The target is an Arm DNA-binding domain-containing protein from Bacteroidales.

Target sequence: MSRSTFKVLFYVNGSKEKDGIVPIMGRVTINGTVSQFSCKQSIPKTLWDVKGNKAKGKGKEARDINLVLDNIKAQIIKHYQRISDREAFVTAEMLRNAYWKSHSTLTLLAKQDLPTLAII

Starting nanobody binder, numbered sequentially rather than by an antibody scheme: QVQLVESGGGLAQAGGSLRLSCAASGRTFSIDRMAWFRQPPGKEREFVAAGNVSTPVTYYADSVKGRFTISRDNAKNTVYLQMNSLKPEDTAVYYCAAYEIISYYDGTMERYWGQGTQVTVSS

A model of the two together, with the target as the first chain:
């Protein structure tokens, strides 16, 4: 019945705009599940290509941020491969949580904003 | 909390240069992005430049591209704005801003402002 469909998409959250700057979000879709997360990246709203789901233009600014986004996608794919070796059914939440654990632990500890349980 | 202190403003001639500094103190480890804004006399505050703390990503307003450069000194928790080829229209109070993305669910940001430093460019 369900078929494995795996997609990682980037977009901006315009409702969280501050000073013309918007946060860049990731969305993972797999096996009928969807999960969203902050990429911990932001961009001037005018530089975002909504149709292309990336920074627009060919300048250094666009190349640099689009490379960061490509690396994030690659890391999520790597988490999918690792989890699918152990789990019969992979959800988007599993992938988001794996990505967040691998990248936000030091940032969260440094901020001391979240309970230690949420990090480890 | 994060505190930001700008310095390096002053009077310059057209074609000249100034370097602004923004020293960050407090919980600086949590800052994801730093930026410069300016408020020209009688106008709204406008974006100038921004840089990420953890990557080499930078971007500039079109009006300053090629003339202004944002950079960072991690050892001093300080961001700089090198302003070359200054023009009278660069006259403004320059503000440093810092941004912390505090929600991994929706990207909610906190923002901190410095008090500003005056830059005046005479013709």
């Amino acid at each position: 019945m369900s078929r494995s469909t795996f997609k990682v998409l980037f977009y901006v959250n315009g409702s969280k705009e501050k000073d013309g700057i918007v946060p860049i979000m990731g969305r993972v879709t797999i096996n009928g599940t969807v999960s969203q997360f902050s990429c911990k990246q932001s961009i001037p709203k005018t530089l975002w290509d909504v149709k292309g789901n990336k920074a627009k233009g060919k300048g250094k600014e666009a190349r640099d941020i689009n490379l960061v986004l490509d690396n994030i996608k690659a890391q999520i794919i790597k988490h999918y491969q690792r989890i699918s070796d152990r789990e019969a059914f992979v959800t988007a939440e599993m992938l988001r949580n794996a990505y967040w654990k691998s990248h936000s632990t030091l940032t969260l500890l440094a901020k001391q904003d979240l309970p230690t349980l949420a990090i480890i | 909390q994060v505190q930001l202190v700008e310095s390096g403003g002053g009077l310059a001639q057209a074609g000249g240069s100034l370097r602004l500094s923004c020293a960050a103190s407090g919980r600086t480890f949590s800052i994801d992005r730093m930026a410069w804004f300016r408020q020209p006399p009688g106008k709204e505050r406008e974006f100038v430049a921004a840089g990420n703390v953890s990557t080499p990503v930078t971007y500039y307003a079109d009006s300053v591209k090629g003339r202004f450069t944002i950079s960072r000194d991690n050892a001093k928790n300080t961001v700089y704005l090198q302003m070359n080829s200054l023009k009278p229209e660069d006259t403004a109070v320059y503000y440093c801003a810092a941004y912390e993305i505090i929600s991994y669910y929706d990207g909610t940001m906190e923002r901190y402002w410095g008090q500003g430093t005056q830059v005046t460019v005479s013709s």

Every structure and outcome here is a computer prediction, with no laboratory measurement behind it.

Problem: Do the binder mutations Asp32→Glu and Glu110→Asp push affinity up or down?

Solution: Up, by prediction. In CDR1, Glu32 rests against target Lys40 where Asp32 formed a salt bridge, while CDR3 position 110 still only grazes target Lys18. The gain may come from elsewhere: binder Tyr59 now hydrogen-bonds to the backbone of target Ser42, and binder Phe29 and Ser103 meet target Leu108 and Gln112. This candidate becomes the current lead.

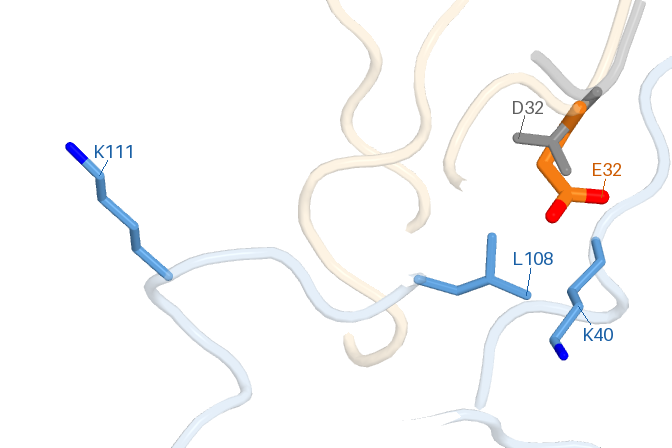
Asp32→Glu near target Lys40, Leu108 and Lys111, with the old side chain gray, the new one orange and target residues blue. Here and below, any dashes link polar atoms that lie close in one sampled model; only those that persist from model to model count as bonds in the text.

Problem: What is the expected effect of Asn52→Ser and Arg111→Lys?

Solution: They are expected to diminish binding greatly. Binder Lys111 preserves the salt bridge to target Asp19, but in CDR2 the shorter Ser52 loses asparagine's hydrogen bond to target Gln41. Binder Tyr59 and Tyr105 also lose hydrogen bonds. The current lead stays.

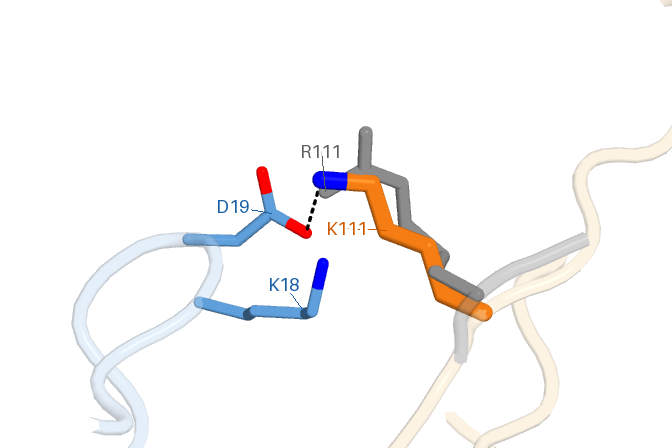
Arg111→Lys beside target Lys18 and Asp19.

Problem: Suppose Val57→Thr and Tyr104→Gly were introduced. What would happen to binding?

Solution: It would probably weaken sharply. Binder Gly104 keeps the backbone hydrogen bond to target Ser38 but has no ring to lay against target Lys40, Trp100, Leu108 and Leu109, a plausible cost. In CDR2, Thr57 retains target Ile65 but loses Asp64, and the binder shifts. Neither mutation is kept.

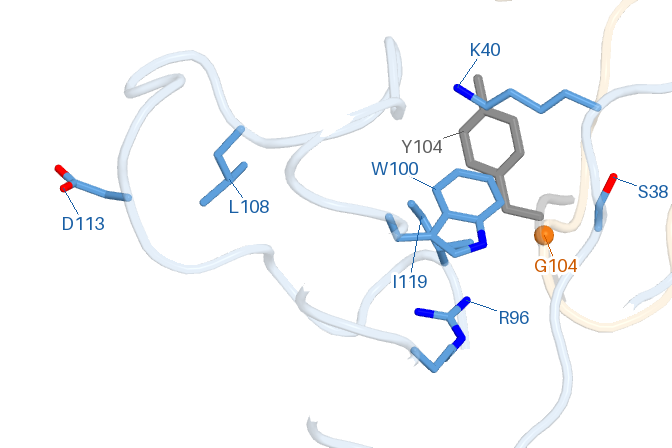
Tyr104→Gly with target residues including Ser38, Lys40 and Trp100.

Problem: Which way do Glu32→Val, Thr58→Val and Tyr104→Phe move affinity?

Solution: Far down, the model predicts. No reliable complex emerges, so the old contacts are the only clues. Binder Glu32 loses its charge beside target Lys40, Thr58 only brushed target Glu61, and Tyr104 keeps its ring but loses its hydroxyl. The causes cannot be separated, and the lead stands.

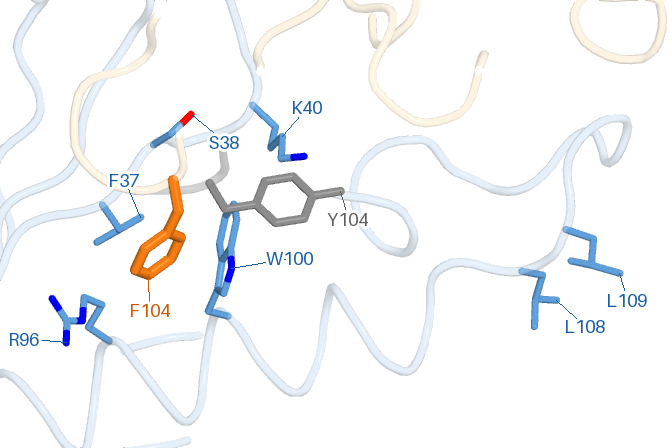
Tyr104→Phe near target Ser38, Lys40, Trp100 and Leu108.

Problem: In short, what should Arg33→Gln, Tyr59→Pro and Thr108→Val do to binding?

Solution: Expect a large loss, with no trustworthy placement of the binder. Its Arg33, Tyr59 and Thr108 hydrogen-bonded to target Ser42, the Ser42 backbone and Lys16, respectively. Proline also removes a ring lying along target Ile43, Pro44 and Leu47, and may distort CDR2. The candidate is dropped.

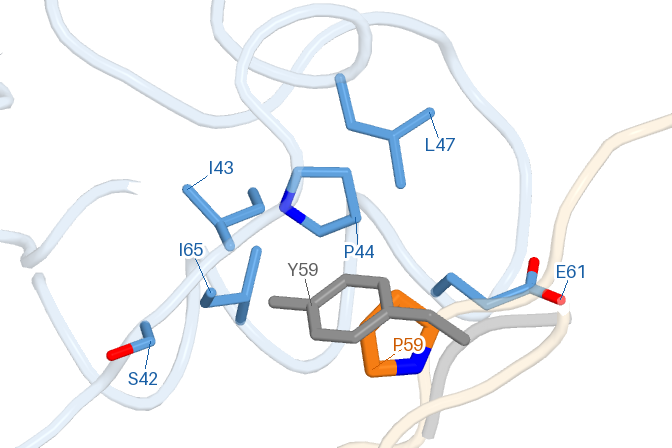
Tyr59→Pro beside target Ile43, Pro44 and Leu47.

Problem: If the binder carried Arg33→Leu and Met109→Ile, how would it fare?

Solution: It would likely bind much more weakly, and its position becomes uncertain. Binder Met109 hardly touched the target, whereas Arg33 made a hydrogen bond to target Ser42 that leucine's side chain cannot. That makes position 33 the likelier cause. The lead is unchanged.

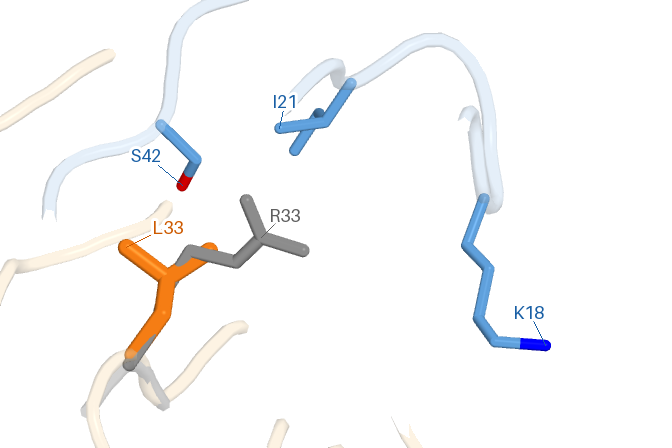
Arg33→Leu, overlaid on the lead's pose, with target Lys18, Ile21 and Ser42.

Problem: Do Ser30→Thr and Arg33→Lys raise or lower affinity?

Solution: They are predicted to raise it. Binder Lys33 stays positive, lies against target Ile21 and Ser42, and hydrogen-bonds to the Ser42 backbone. Binder Glu32 leaves target Lys40 to bond with Ser42's side chain and backbone, while Tyr59 gives up its own bond there. Thr30 loses serine's contact with target Leu108, so the reorganization around target Ser42 seems the better explanation. This becomes the current lead.

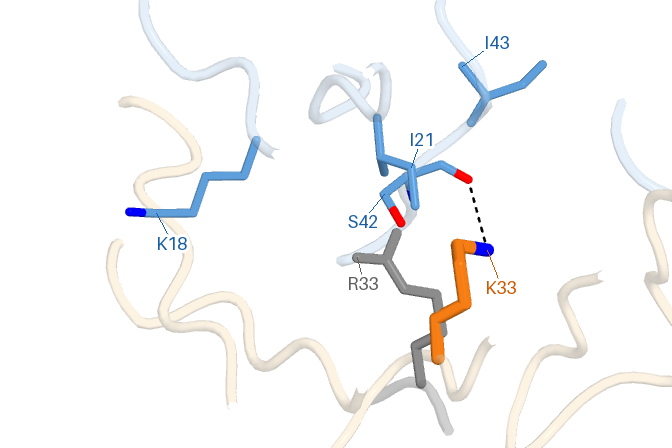
Arg33→Lys among target Lys18, Ile21, Ser42 and Ile43.

Problem: What effect is expected from Thr30→Ser, Glu32→Asp and Tyr99→Ile?

Solution: Much weaker predicted binding. The binder docks differently, and none of the new residues holds a steady contact. Glu32's bonds to target Ser42 vanish, as do CDR3 Tyr99's hydrogen bond to target Asp19 and contact with Ile21. Earlier leads accommodated Ser30 and the starting binder had Asp32, which casts suspicion on Ile99. The lead holds.

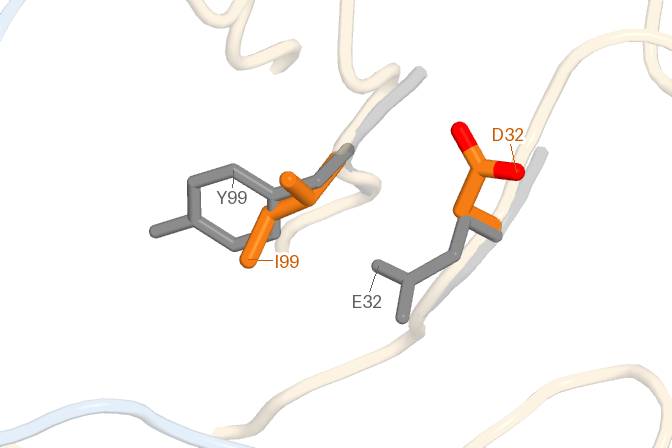
Glu32→Asp and Tyr99→Ile, with the old binder overlaid on the new pose and no target residue near enough to draw.

Problem: Suppose the mutations were Glu32→Ser and Tyr104→Trp. What would follow?

Solution: Binding would probably weaken. Binder Ser32 seems too short to reach target Gln41 and Ser42. Trp104 preserves the contacts with target Ser38, Lys40 and Trp100 but loses tyrosine's hydrogen bond to the target's Ser104. Either loss could matter, and neither mutation is retained.

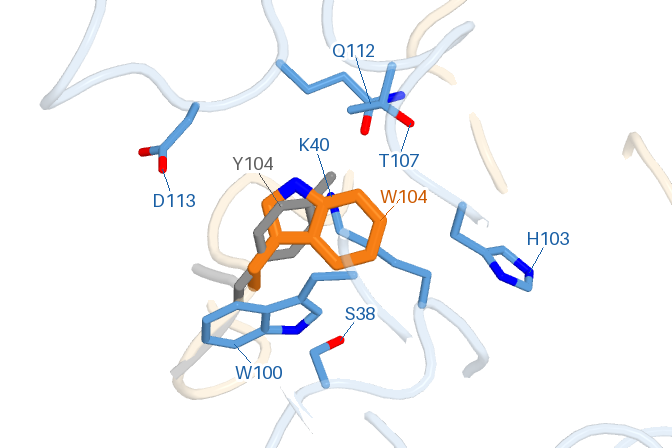
Tyr104→Trp near target Ser38, Lys40 and Trp100.

Problem: Does affinity go up or down with Lys33→Met and Ile101→Glu?

Solution: Steeply down, in the prediction, with no convincing complex. Methionine matches binder Lys33 in length but lacks the amine to bond with the backbone of target Ser42. In CDR3, Glu101 puts a charge where isoleucine nestled against target Lys40 and Gln41. The lead remains.

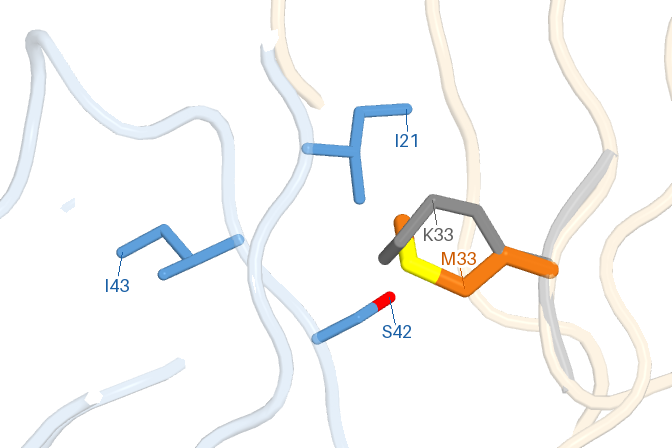
Lys33→Met, overlaid on the lead's pose, with target Ile21, Ser42 and Ile43.

Problem: Briefly, what are Tyr99→Val and Arg111→Gly expected to do?

Solution: To diminish binding severely, leaving no dependable pose. Both binder residues held target Asp19, tyrosine by a hydrogen bond and arginine by a salt bridge. Neither replacement can do so, which suggests an anchor is lost. The candidate is set aside.

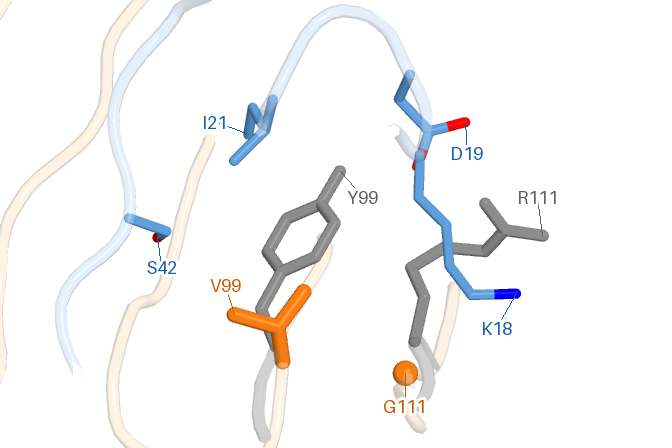
Tyr99→Val and Arg111→Gly, overlaid on the lead's pose, near target Asp19 and Ile21.

Problem: What would happen to binding with Lys33→Arg and Tyr59→Ile?

Solution: It would likely fall a long way. Binder Arg33 still bonds to target Ser42 but loses Ile21. Ile59 keeps target Pro44 and Leu47 while trading Ile43 for Glu61 and Ile65, and binder Ile101 loosens from target Lys40 and Gln41. These modest changes do not readily explain so large a drop. The lead is kept.

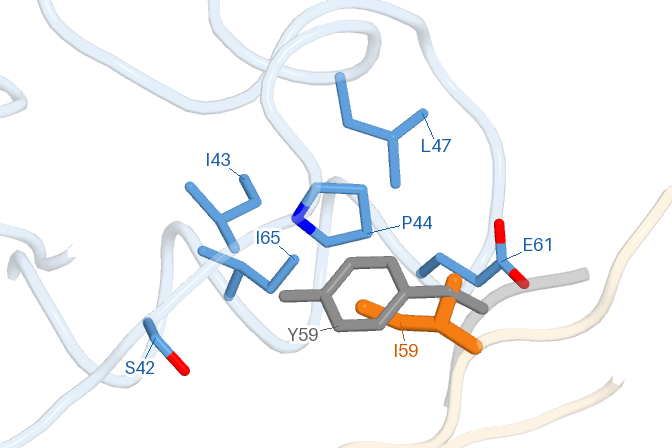
Tyr59→Ile near target Ile43, Pro44, Leu47 and Ile65.

Problem: In which direction do Phe29→Leu and Tyr105→Thr push affinity?

Solution: Neither direction, the model suggests. Binder Leu29 gives up phenylalanine's contacts with target Lys111, Leu114 and Thr116, while Thr105 still leans on target Trp100. Neither ring appears essential, but the current lead is not displaced.

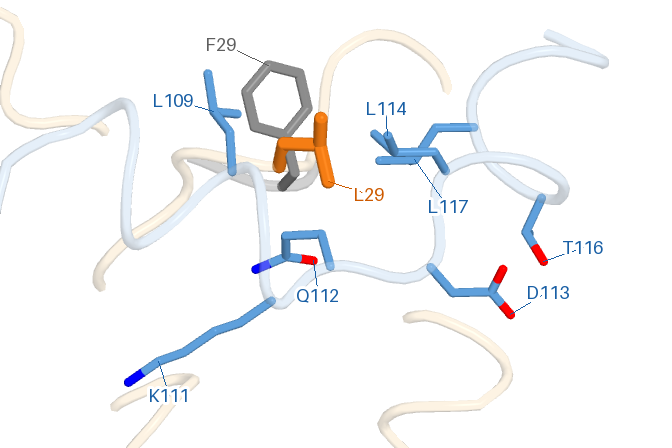
Phe29→Leu near target Leu109, Lys111, Leu114 and Thr116.

Problem: What is the expected result of Tyr99→Lys and Tyr104→Thr?

Solution: Greatly diminished binding is expected. The binder moves to another site, with Lys99 reaching target Gln81, Ser84 and Asp85, and Thr104 skimming target Ile77. Even a new salt bridge to Asp85 apparently cannot replace the tyrosines' hold on target Asp19, Ser38 and Trp100. The lead stays.

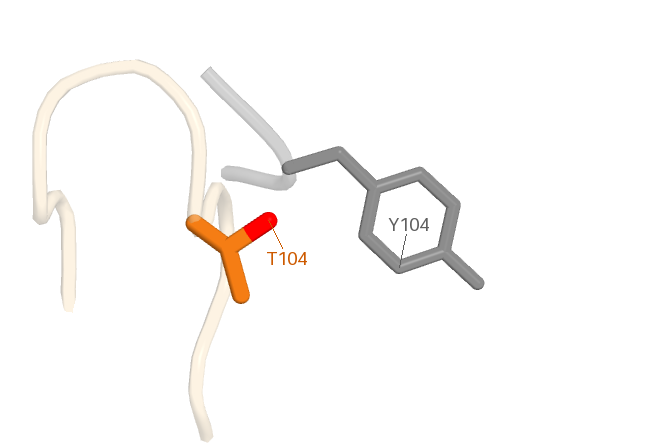
Tyr104→Thr, with the old binder overlaid on the new pose and no target residue within drawing range.

Problem: Suppose Thr55→Asp and Arg111→Gln were made. How would binding respond?

Solution: It would probably drop heavily, and no credible complex forms. Binder Asp55 puts a charge where threonine touched the hydrophobic target Val68, and neutral Gln111 cannot form a salt bridge with target Asp19. Both may contribute, and neither goes forward.

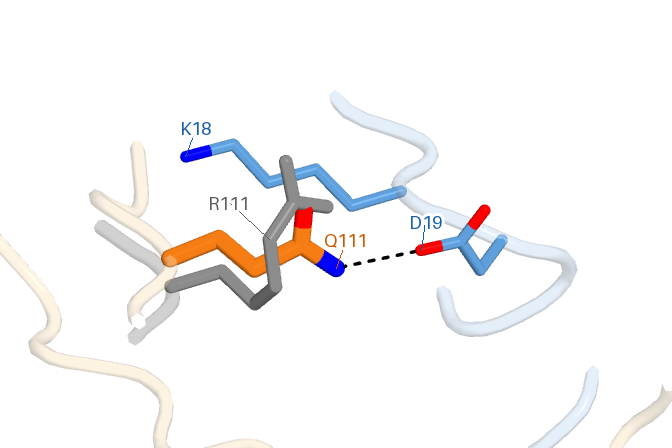
Arg111→Gln beside target Lys18 and Asp19.

Problem: Is affinity higher or lower with Val57→Ala, Tyr59→Lys and Ile101→Thr?

Solution: Far lower, as modelled, with the binder's placement unresolved. Binder Val57 covered target Asp64 and Ile65, Tyr59 covered Ile43, Pro44 and Leu47, and Ile101 lay against Lys40 and Gln41. Each replacement is smaller or more polar, which plausibly erodes that packing. The lead stands.

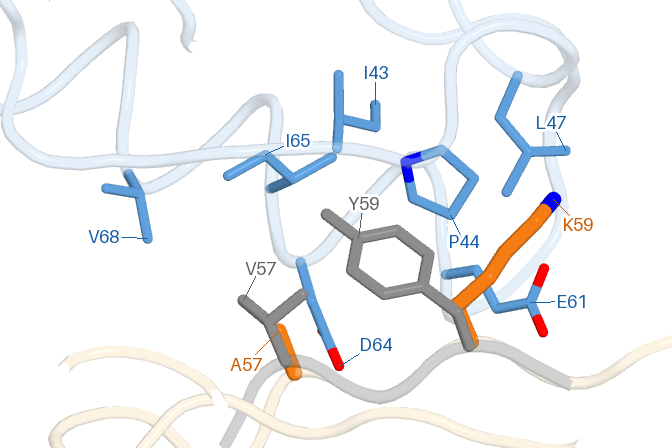
Tyr59→Lys and Val57→Ala, overlaid on the lead's pose, near target Pro44, Leu47 and Ile65.

Problem: What effect should Ser54→Ala, Pro56→Phe and Thr108→Gly have?

Solution: They are expected to enhance binding. Binder Ala54 and Phe56 make no lasting target contact, and Gly108 surrenders threonine's hydrogen bond to target Lys16, so direct contacts do not explain the gain. The loops may settle differently: binder Glu32 and Asn52 now engage target Lys40, and Glu100 meets target Lys111, although Ile101 loses some contacts. This candidate becomes the current lead.

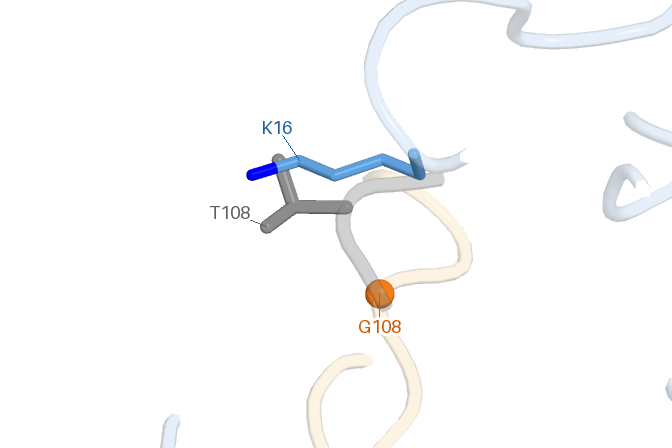
Thr108→Gly beside target Lys16.

That candidate is the best overall, and its predicted binding is far better than the starting binder's. It carries Ser30→Thr, Asp32→Glu, Arg33→Lys, Ser54→Ala, Pro56→Phe, Thr108→Gly and Glu110→Asp.

Final sequence: QVQLVESGGGLAQAGGSLRLSCAASGRTFTIEKMAWFRQPPGKEREFVAAGNVATFVTYYADSVKGRFTISRDNAKNTVYLQMNSLKPEDTAVYYCAAYEIISYYDGGMDRYWGQGTQVTVSS

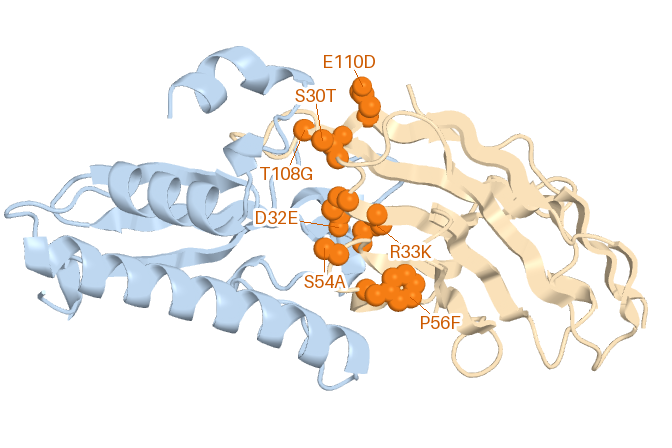
The final complex, with the target pale blue, the binder pale orange and side chains that differ from the start as orange spheres.

Because mutations always came in groups, what this target wants is inferred. Around the target's Lys40–Ser42 stretch, the predictions favor long, charged hydrogen-bonding side chains at binder positions 32 and 33, best as Glu and Lys, supported by Asn52 and a hydrophobic Ile101. At target Asp19, they favor binder Tyr99 and Arg111; even the candidate with lysine at 111 fared poorly.

They also favor tyrosine at binder position 104, pairing its backbone with target Ser38 and laying its ring against Lys40 and Trp100. Binder Tyr59 suits target Ile43, Pro44 and Leu47, with Val57 and Thr55 covering target Ile65 and Val68.

Binder positions 29, 30, 54, 56, 105, 108 and 110 appear to allow some variation. The predictions argue against replacing Tyr59, Tyr99 or Tyr104, shortening Glu32, removing the positive charge at binder 33 or 111, and putting smaller or more polar residues where the binder packs against hydrophobic surface.